# A minibinder against the small subunit of 3-isopropylmalate dehydratase

The binder covers a patch of β-strands on the small subunit of a gammaproteobacterial 3-isopropylmalate dehydratase. Aromatic and leucine side chains occupy the middle of this surface, with a lysine at one edge and several aspartates at another.

Target sequence: MTDNNKSNFDLLSACILASDDIDTDAIIPQTELVTTTKKGLGEGLFARWRFNEKRQPNHDFPLNHPTNKSAKVLITGRNFGCGSSREHAVWALKDAGIDVVLAMSFGEIFYRNAVRNSLLPGVINEATYKCLQLSAQQESNHLKIFLDLDAKKLHWQRLGQLGIEQLKMADFKIENGDLERVVKCQDDIDQTLMYSDQIDNFKYAYLSSNPWLNVVAN

Starting binder, a helical design of 89 residues: SDEELEVIEEMMFLVPILHALYLNAGKGKISKSSERVGNELWKKVGDDEERFKIVVSYIRKLAKKQGADEDEAVKFLKEVLEKAKKKNS

Modelled complex:
């Protein structure tokens, strides 16, 4: 844990979903599980809220707004991940690019699944939650945050309606052992993806230059 | 461009955090928190001289506003960026 490449959790775009009791079926509907593998589940993330009956985006849903397209942090209320214990909810979040959930509380099993799958489950208090909502109110529920894993603090600023910059800071809570598990798991994933990308890039370049070969390049 | 504007906005977000950490940590110390902010700031600034001038100008402004020594704040910023540069070379 001495490698500062762990900064993948530092400067992040965040989206606020201002709801309590977001259950695992809301996170990933059971109908989305039948047609996808672990990879690709992100396309079904929040599908009942993200899409209409014709699979067209519901533009009122915060994660569909262009400003939230690259969000890596989800900020929510109480009992995130309540309901069933399906690990698919965590997989869908990770596949969609969400690496952190900041919530007032989590479903117990969801929390454990998140830690095991390098989804950081950070607990924030009600005052922080409300302050984050107010800070993002004029920005389509979007925030840029700095997440300091060593201090267990988050920083954000209210982008100025009046041109005033106000830096905000708050604590988040996670047990040290759980934080270590999340960070270690993410390191293992990042190393695997780095090699996978190198192999895929080599394969693409090699096959593009040598279309007559049936050799799989990296 | 929208990409260039976003980078500048991110730099203008990170510099105040770094300055607050400098004021709390005291003279000459680079905390782990400051290293984290410095690494992110280096990703935006790199070897770009115009971006470097922007962050230097901003930390001087913050130091002046807080009654802090401008030259020492700039020195801290440079030390943090240099440490991040060495780590990422």
């Amino acid at each position: 844990m001495t490698d500062n490449n762990k900064s993948n959790f530092d400067l992040l775009s965040a989206c606020i979903l201002a709801s309590d009791d977001i259950d695992t079926d809301a996170i990933i509907p059971q109908t989305e599980l039948v047609t996808t593998t672990k990879k690709g589940l992100g396309e079904g993330l929040f599908a009942r809220w993200r899409f209409n009956e014709k699979r067209q985006p519901n533009h009122d849903f915060p994660l569909n707004h262009p400003t939230n397209k690259s969000a890596k942090v989800l900020i929510t209320g109480r009992n995130f991940g309540c309901g069933s214990s399906r690990e698919h909810a965590v997989w869908a979040l990770k596949d969609a690019g969400i690496d952190v959930v900041l919530a007032m509380s989590f479903g117990e099993i969801f929390y454990r699944n998140a830690v095991r799958n390098s989804l950081l489950p950070g607990v924030i208090n009600e005052a922080t939650y409300k302050c984050l909502q107010l800070s993002a109110q004029q920005e389509s529920n979007h925030l840029k945050i700095f997440l300091d894993l060593d201090a267990k603090k988050l920083h954000w600023q209210r982008l100025g309606q009046l041109g005033i910059e106000q830096l905000k800071m708050a604590d988040f809570k996670i047990e040290n052992g759980d934080l270590e598990r999340v960070v270690k798991c993410q390191d293992d994933i990042d190393q695997t993806l780095m090699y996978s990308d190198q192999i895929d890039n080599f394969k693409y370049a090699y096959l593009s230059s040598n279309p007559w070969l049936n050799v799989v390049a990296n | 461009s929208d990409e260039e504007l976003e980078v500048i906005e991110e730099m203008m977000f990170l510099v105040p955090i770094l300055h607050a950490l400098y004021l709390n940590a005291g003279k000459g110390k680079i905390s782990k928190s400051s290293e984290r902010v410095g690494n992110e700031l280096w990703k935006k600034v790199g070897d770009d001289e115009e971006r470097f001038k922007i962050v230097v100008s901003y930390i001087r402004k913050l130091a002046k506003k807080q009654g802090a020594d401008e030259d020492e704040a700039v020195k801290f910023l440079k030390e943090v960026l240099e440490k991040a540069k060495k780590k990422n070379s």

On binder helix 1, F13, L14 and I17 meet the nonpolar patch around target F146, while E6 and E10 pair with target K144. Helix 2 brings binder S33 and R36 to the aspartates.

All structures here are computed, as is every verdict on whether binding rises, falls or holds; nothing is measured. Each mutant is made from the best design so far, the incumbent, and replaces it only by improving on it. Swaps always name binder residues.

## 1. R36Y

Binder R36, on helix 2, forms salt bridges with target D10 and D150. The prediction for R36Y is a large setback.

The mutant has no reliable modelled pose. Tyrosine trades a flexible cation for a neutral, rigid ring, which probably leaves both aspartates without their partner.

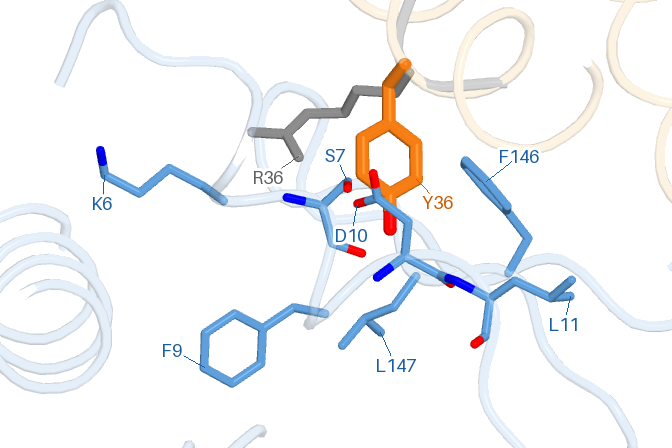
R36Y laid onto the earlier pose near target D10, L11 and F146, with the old side chain gray, the new one orange and target residues blue. Throughout, dashed lines are the polar contacts of just the one model drawn; some don't hold up in repeat predictions, and the text doesn't count them.

## 2. M12K

Binder M12, on helix 1, only grazes target Q157. The M12K mutant should bind far less avidly than the incumbent.

No dependable pose emerges. The swap adds a charge, but so marginal an original contact does not explain the size of the loss.

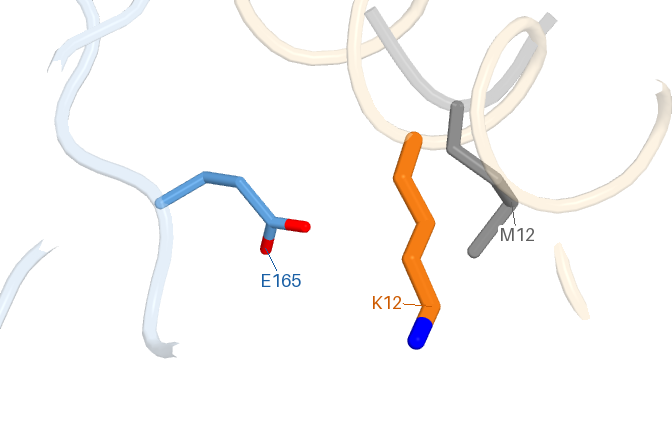
M12K beside target E165.

## 3. A20R

Binder A20, further along helix 1, has no lasting contact with the target. With A20R, the binder is expected to associate more readily than the incumbent.

The arginine lies against target L167 and hydrogen-bonds to its backbone. Its length probably lets it reach a strand that alanine cannot, offering carbon to the leucine and a donor to the main chain. A20R is carried forward.

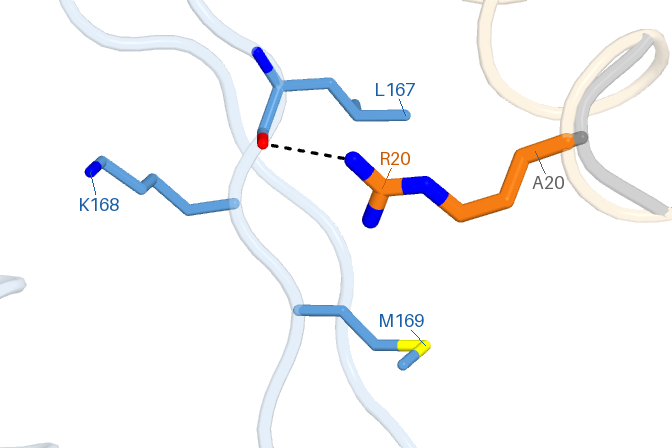
A20R with target L167, K168 and M169.

## 4. K44H

Binder K44, on helix 2, brushes target L11. Set against the incumbent, K44H underperforms in the prediction.

Histidine makes the same faint contact. It is shorter and mostly uncharged, but the contacts give no clear reason for the decline.

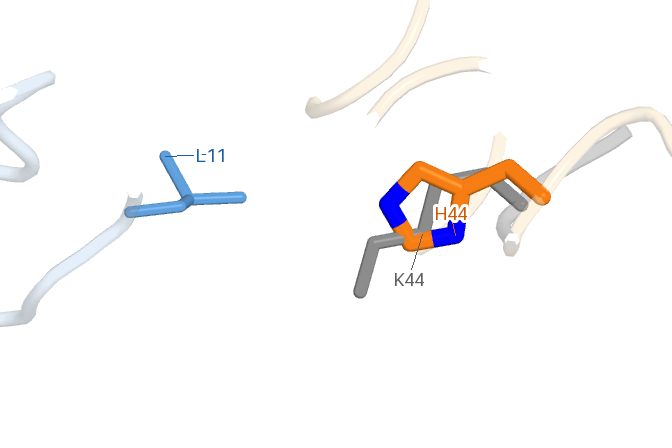
K44H near target L11.

## 5. I17V

Binder I17, on helix 1, rests against target F146, H155 and L167. In sum, I17V is predicted to be about neutral.

Valine keeps H155 and L167 but no longer reaches F146, which also loses contact with binder R36. A slightly smaller branched side chain apparently covers enough of the patch. With no clear gain, the incumbent keeps I17.

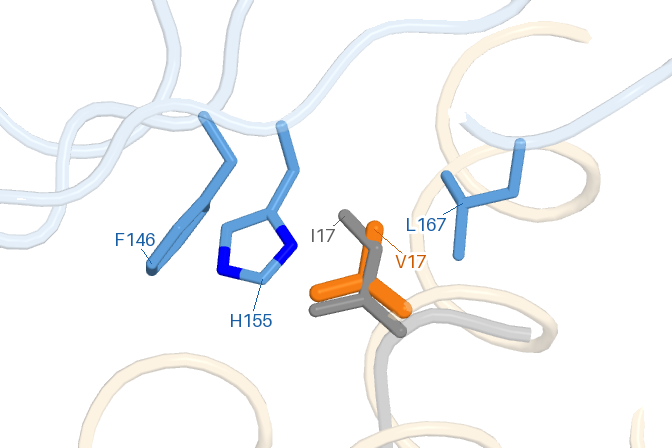
I17V among target F146, H155 and L167.

## 6. R36N

In the incumbent, binder R36 forms salt bridges with target D3, D10 and D150 and leans on F146. The R36N mutant should bind less avidly.

Asparagine manages only a hydrogen bond to D150. Like tyrosine it is neutral, supporting the inference that this acidic corner favors a long cation.

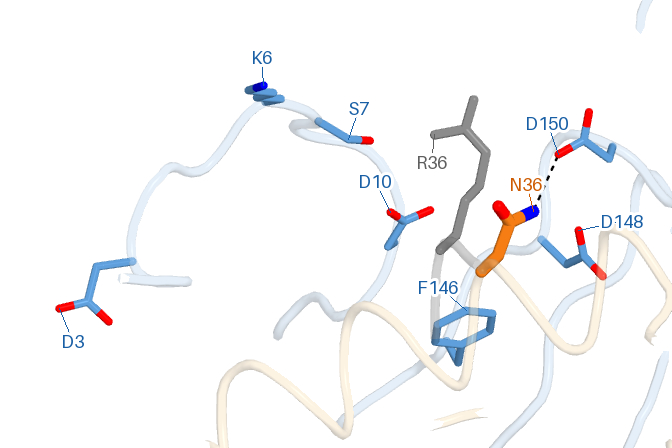
R36N with target D3, D10, F146 and D150.

## 7. M12K

M12K is now made in the binder carrying R20, where M12 still skims target Q157. This mutant is expected to associate more readily than the incumbent.

Lysine likewise only skims Q157, so the contacts explain neither this gain nor the earlier loss. The backgrounds differ only at position 20, and R20 may steady the pose enough to accommodate the lysine, though variability in the prediction could also contribute. M12K is carried forward.

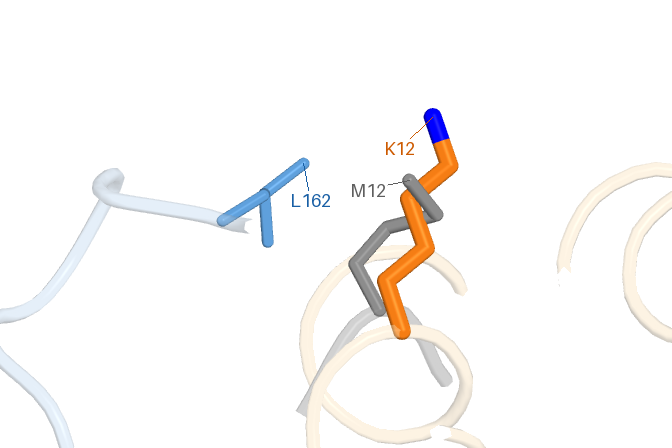
M12K near target L162.

## 8. H19L, R20F and E40M

Binder H19, on helix 1, has no persistent contact, and R20 holds target L167. Binder E40, on helix 2, touches target L11 and F146 and sits close to the like charge of D10. Together, the swaps fall far below the incumbent in predicted binding.

L19 meets target I164, F20 spreads over H155, I164, L167 and M169, and M40 touches D10 and F146. Yet the backbone hydrogen bond at position 20 disappears, as do binder E6's salt bridge, F13's contact with H155 and L14's with F146. Binder R36 also comes against the positive target K6. New nonpolar contacts at the rim seem to cost established ones, though no single swap can be blamed.

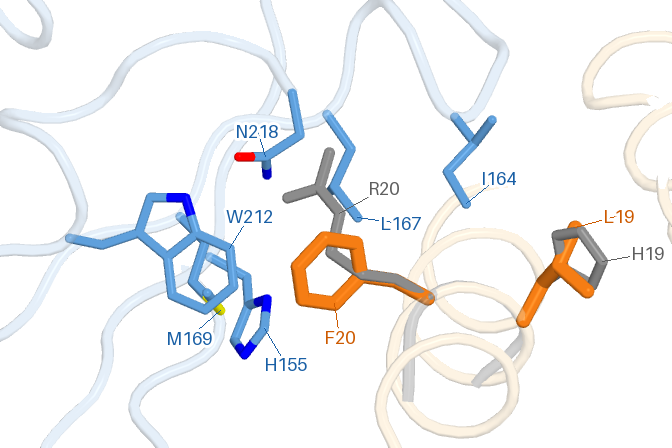
R20F and H19L, with the old binder laid onto the new pose, near target H155, I164, L167 and M169.

## 9. V37A

Binder V37, on helix 2, sits against target F146. The computed verdict on V37A is a large setback.

Alanine still touches F146, but binder L14 loses that ring, E10 leaves target L11, and E6 loses its salt bridge to K144. Since these losses lie on helix 1, valine's bulk may help seat both helices on the target.

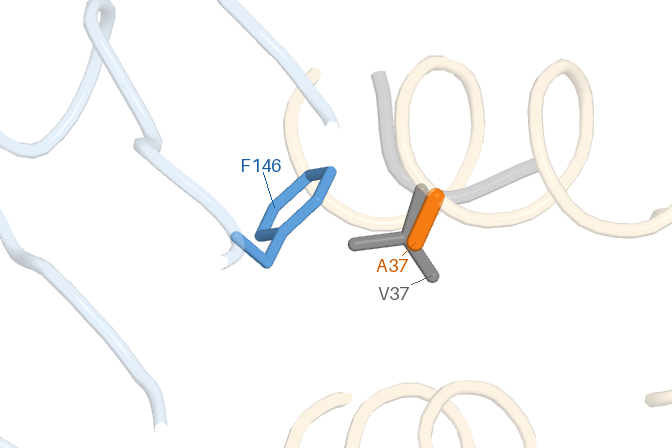
V37A beside target F146.

## 10. R20D

Binder R20 lies along target L167 and hydrogen-bonds to its backbone. The R20D mutant should bind far less avidly than the incumbent.

Its position on the target cannot be modelled with confidence. Aspartate is short, negative and normally unable to donate a side-chain hydrogen bond, so it probably reproduces neither role of the arginine.

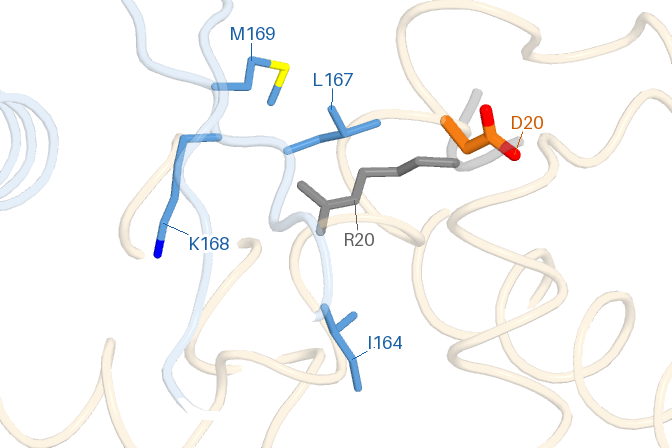
R20D near target I164, L167, K168 and M169.

## 11. E6N, E10H and L62G

Binder E6 and E10 both form salt bridges with target K144, and E10 also touches L11. Binder L62, on helix 3, makes no regular target contact. With these swaps, the binder is expected to associate far less readily than the incumbent.

No convincing pose is found. Removing both acids deprives K144 of its partners, while replacing leucine with glycine may destabilize the binder's own fold. The effects cannot be separated.

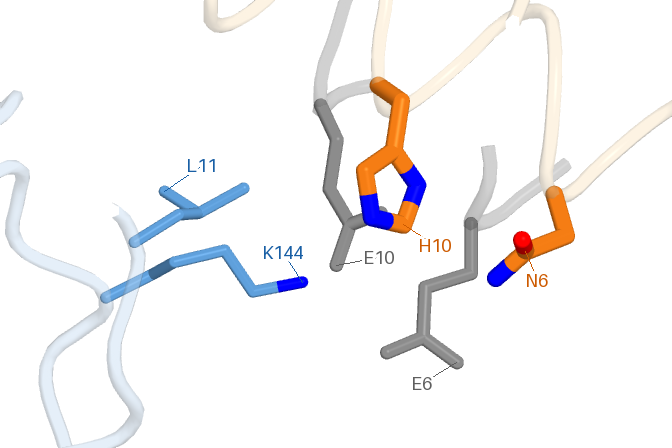
E10H and E6N with target L11 and K144.

## 12. P16D, E40A and K83I

Binder P16, on helix 1, just reaches target L167. Binder E40 touches target L11 and F146 but crowds the acidic D10, and K83, on helix 4, has no sustained target contact. As a set, the swaps outperform the incumbent in the prediction.

D16 hydrogen-bonds to target Q157, A40 only brushes F146, and I83 stays off the interface. Binder L14 loses a contact with target L11, and R36 lies less closely against D150 while keeping the salt bridge. The new hydrogen bond, relief of charge repulsion and removal of a proline from a helix could each help, but none is isolated. All three swaps are carried forward.

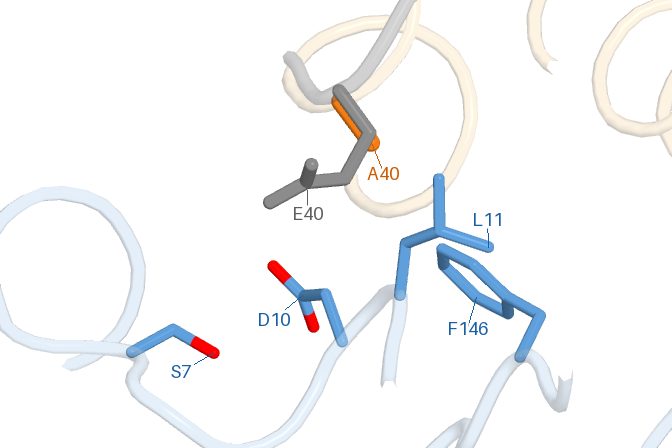
E40A near target S7, D10, L11 and F146.

## 13. R20M, R36K and K43R

Binder R20 grips target L167, while R36 bridges D10 and D150 and lies against F146 and D148. Binder K43, on helix 2, has no stable contact. Overall, the combination is a predicted setback.

M20 keeps the contact with L167 without the hydrogen bond, and K36 retains only D150. R43 picks up a salt bridge to D10 and a hydrogen bond to the backbone of target N5. These additions apparently fail to compensate for the original arginines, although each swap's share is unknown.

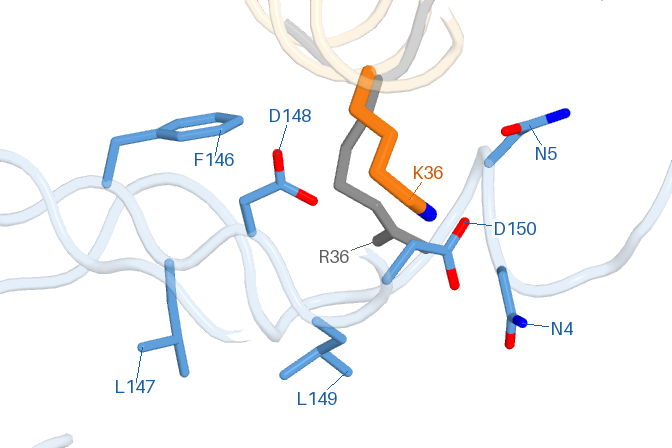
R36K with target F146, D148 and D150.

## 14. E10Q, N39M and K87R

Binder E10 touches target L11 and pairs with K144, whereas N39 on helix 2 and K87 on helix 4 have no consistent contacts. This mutant should bind less avidly than the incumbent.

Q10 lies against L11 and K144 but cannot form a salt bridge. M39 remains unengaged, and R87 gains a salt bridge to target D3. The lost charge at position 10 is a plausible cause, though it is not tested alone.

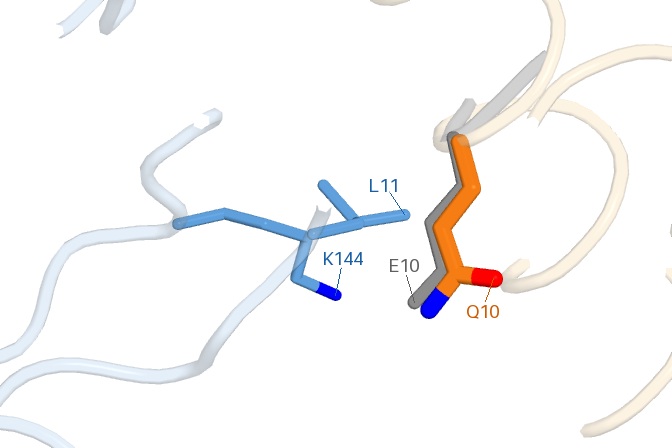
E10Q with target L11 and K144.

## 15. E10M, D16V and I17Y

Binder E10 pairs with target K144, D16 hydrogen-bonds to Q157, and I17 covers F146, H155 and L167. With these swaps, association is expected to be far weaker than the incumbent's.

M10 and V16 make nonpolar contacts, with target L11 and F146 and with L167 respectively, in place of the polar links. Y17 leaves L167, reaches target F9 and hydrogen-bonds to D148. The pose shifts: binder V37 and A40 also meet F9, while S33 loses D148, K32 loses D150 and F13 loses I145. The larger ring may displace the binder, but the missing polar links could matter as much.

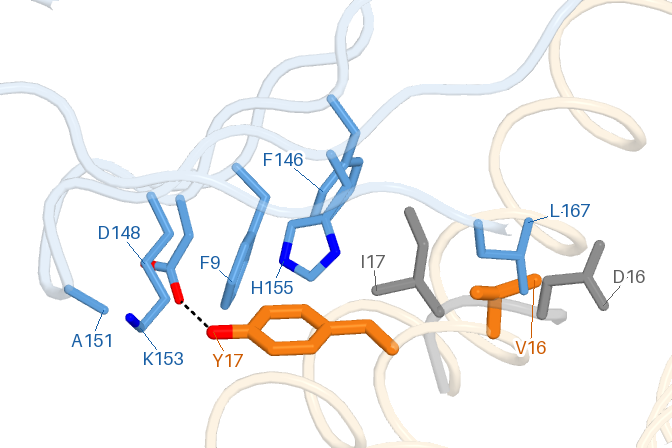
I17Y and D16V near target F9, F146, D148, H155 and L167.

## 16. F13I

Binder F13, on helix 1, spans target L11, K144 to F146, H155 to Q157, and L167. In predicted standing, F13I falls far short of the incumbent.

Isoleucine retains only Q157, and binder R36 loses F146. New contacts of binder L14 with target L11 and A40 with D10 do not compensate. A broad, flat ring appears to fill this surface in a way that a branched side chain cannot.

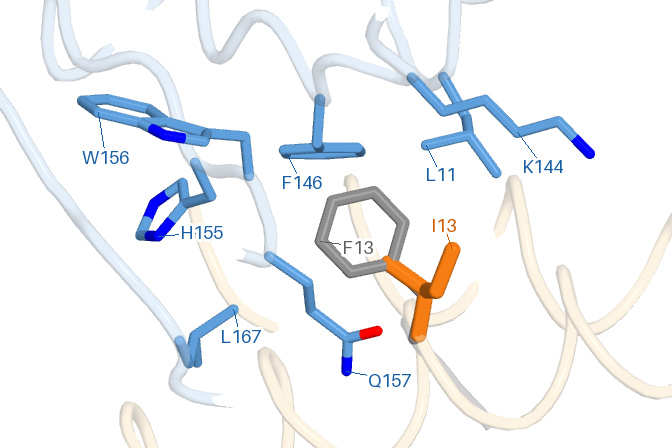
F13I among target L11, K144, F146, H155, W156, Q157 and L167.

## The resulting design

The best design is mutant 12, carrying M12K, P16D, A20R, E40A and K83I. It is predicted to bind far better than the start, and its interface is modelled with confidence.

Its sequence: SDEELEVIEEMKFLVDILHRLYLNAGKGKISKSSERVGNALWKKVGDDEERFKIVVSYIRKLAKKQGADEDEAVKFLKEVLEIAKKKNS

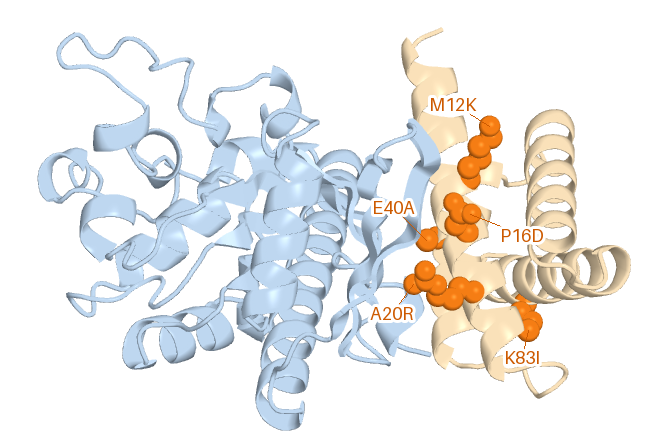
The whole final complex, with the target pale blue, the binder pale orange and side chains that differ from the start as orange spheres.

## What this target wants from a binder

The predictions favor an aromatic anchor at binder position 13, with L14, I17 and V37 gathered around target F146. Valine is tolerated at 17, whereas shrinking V37 or replacing F13 with isoleucine is costly.

Around this core, they favor matched polar partners: arginine at binder 20 for the backbone of target L167, arginine at 36 for target D10 and D150, and acids at 6 and 10 for target K144. Evidence for the acids comes only from combined swaps, as does that for aspartate at 16, facing target Q157, and alanine at 40, where glutamate crowds target D10. Lysine is preferred to histidine at 44, and its benefit at 12 appears only with R20 present.

The predictions disfavor neutral residues at 36, aspartate at 20, and combinations that trade the rim's salt bridges and hydrogen bonds for nonpolar contact.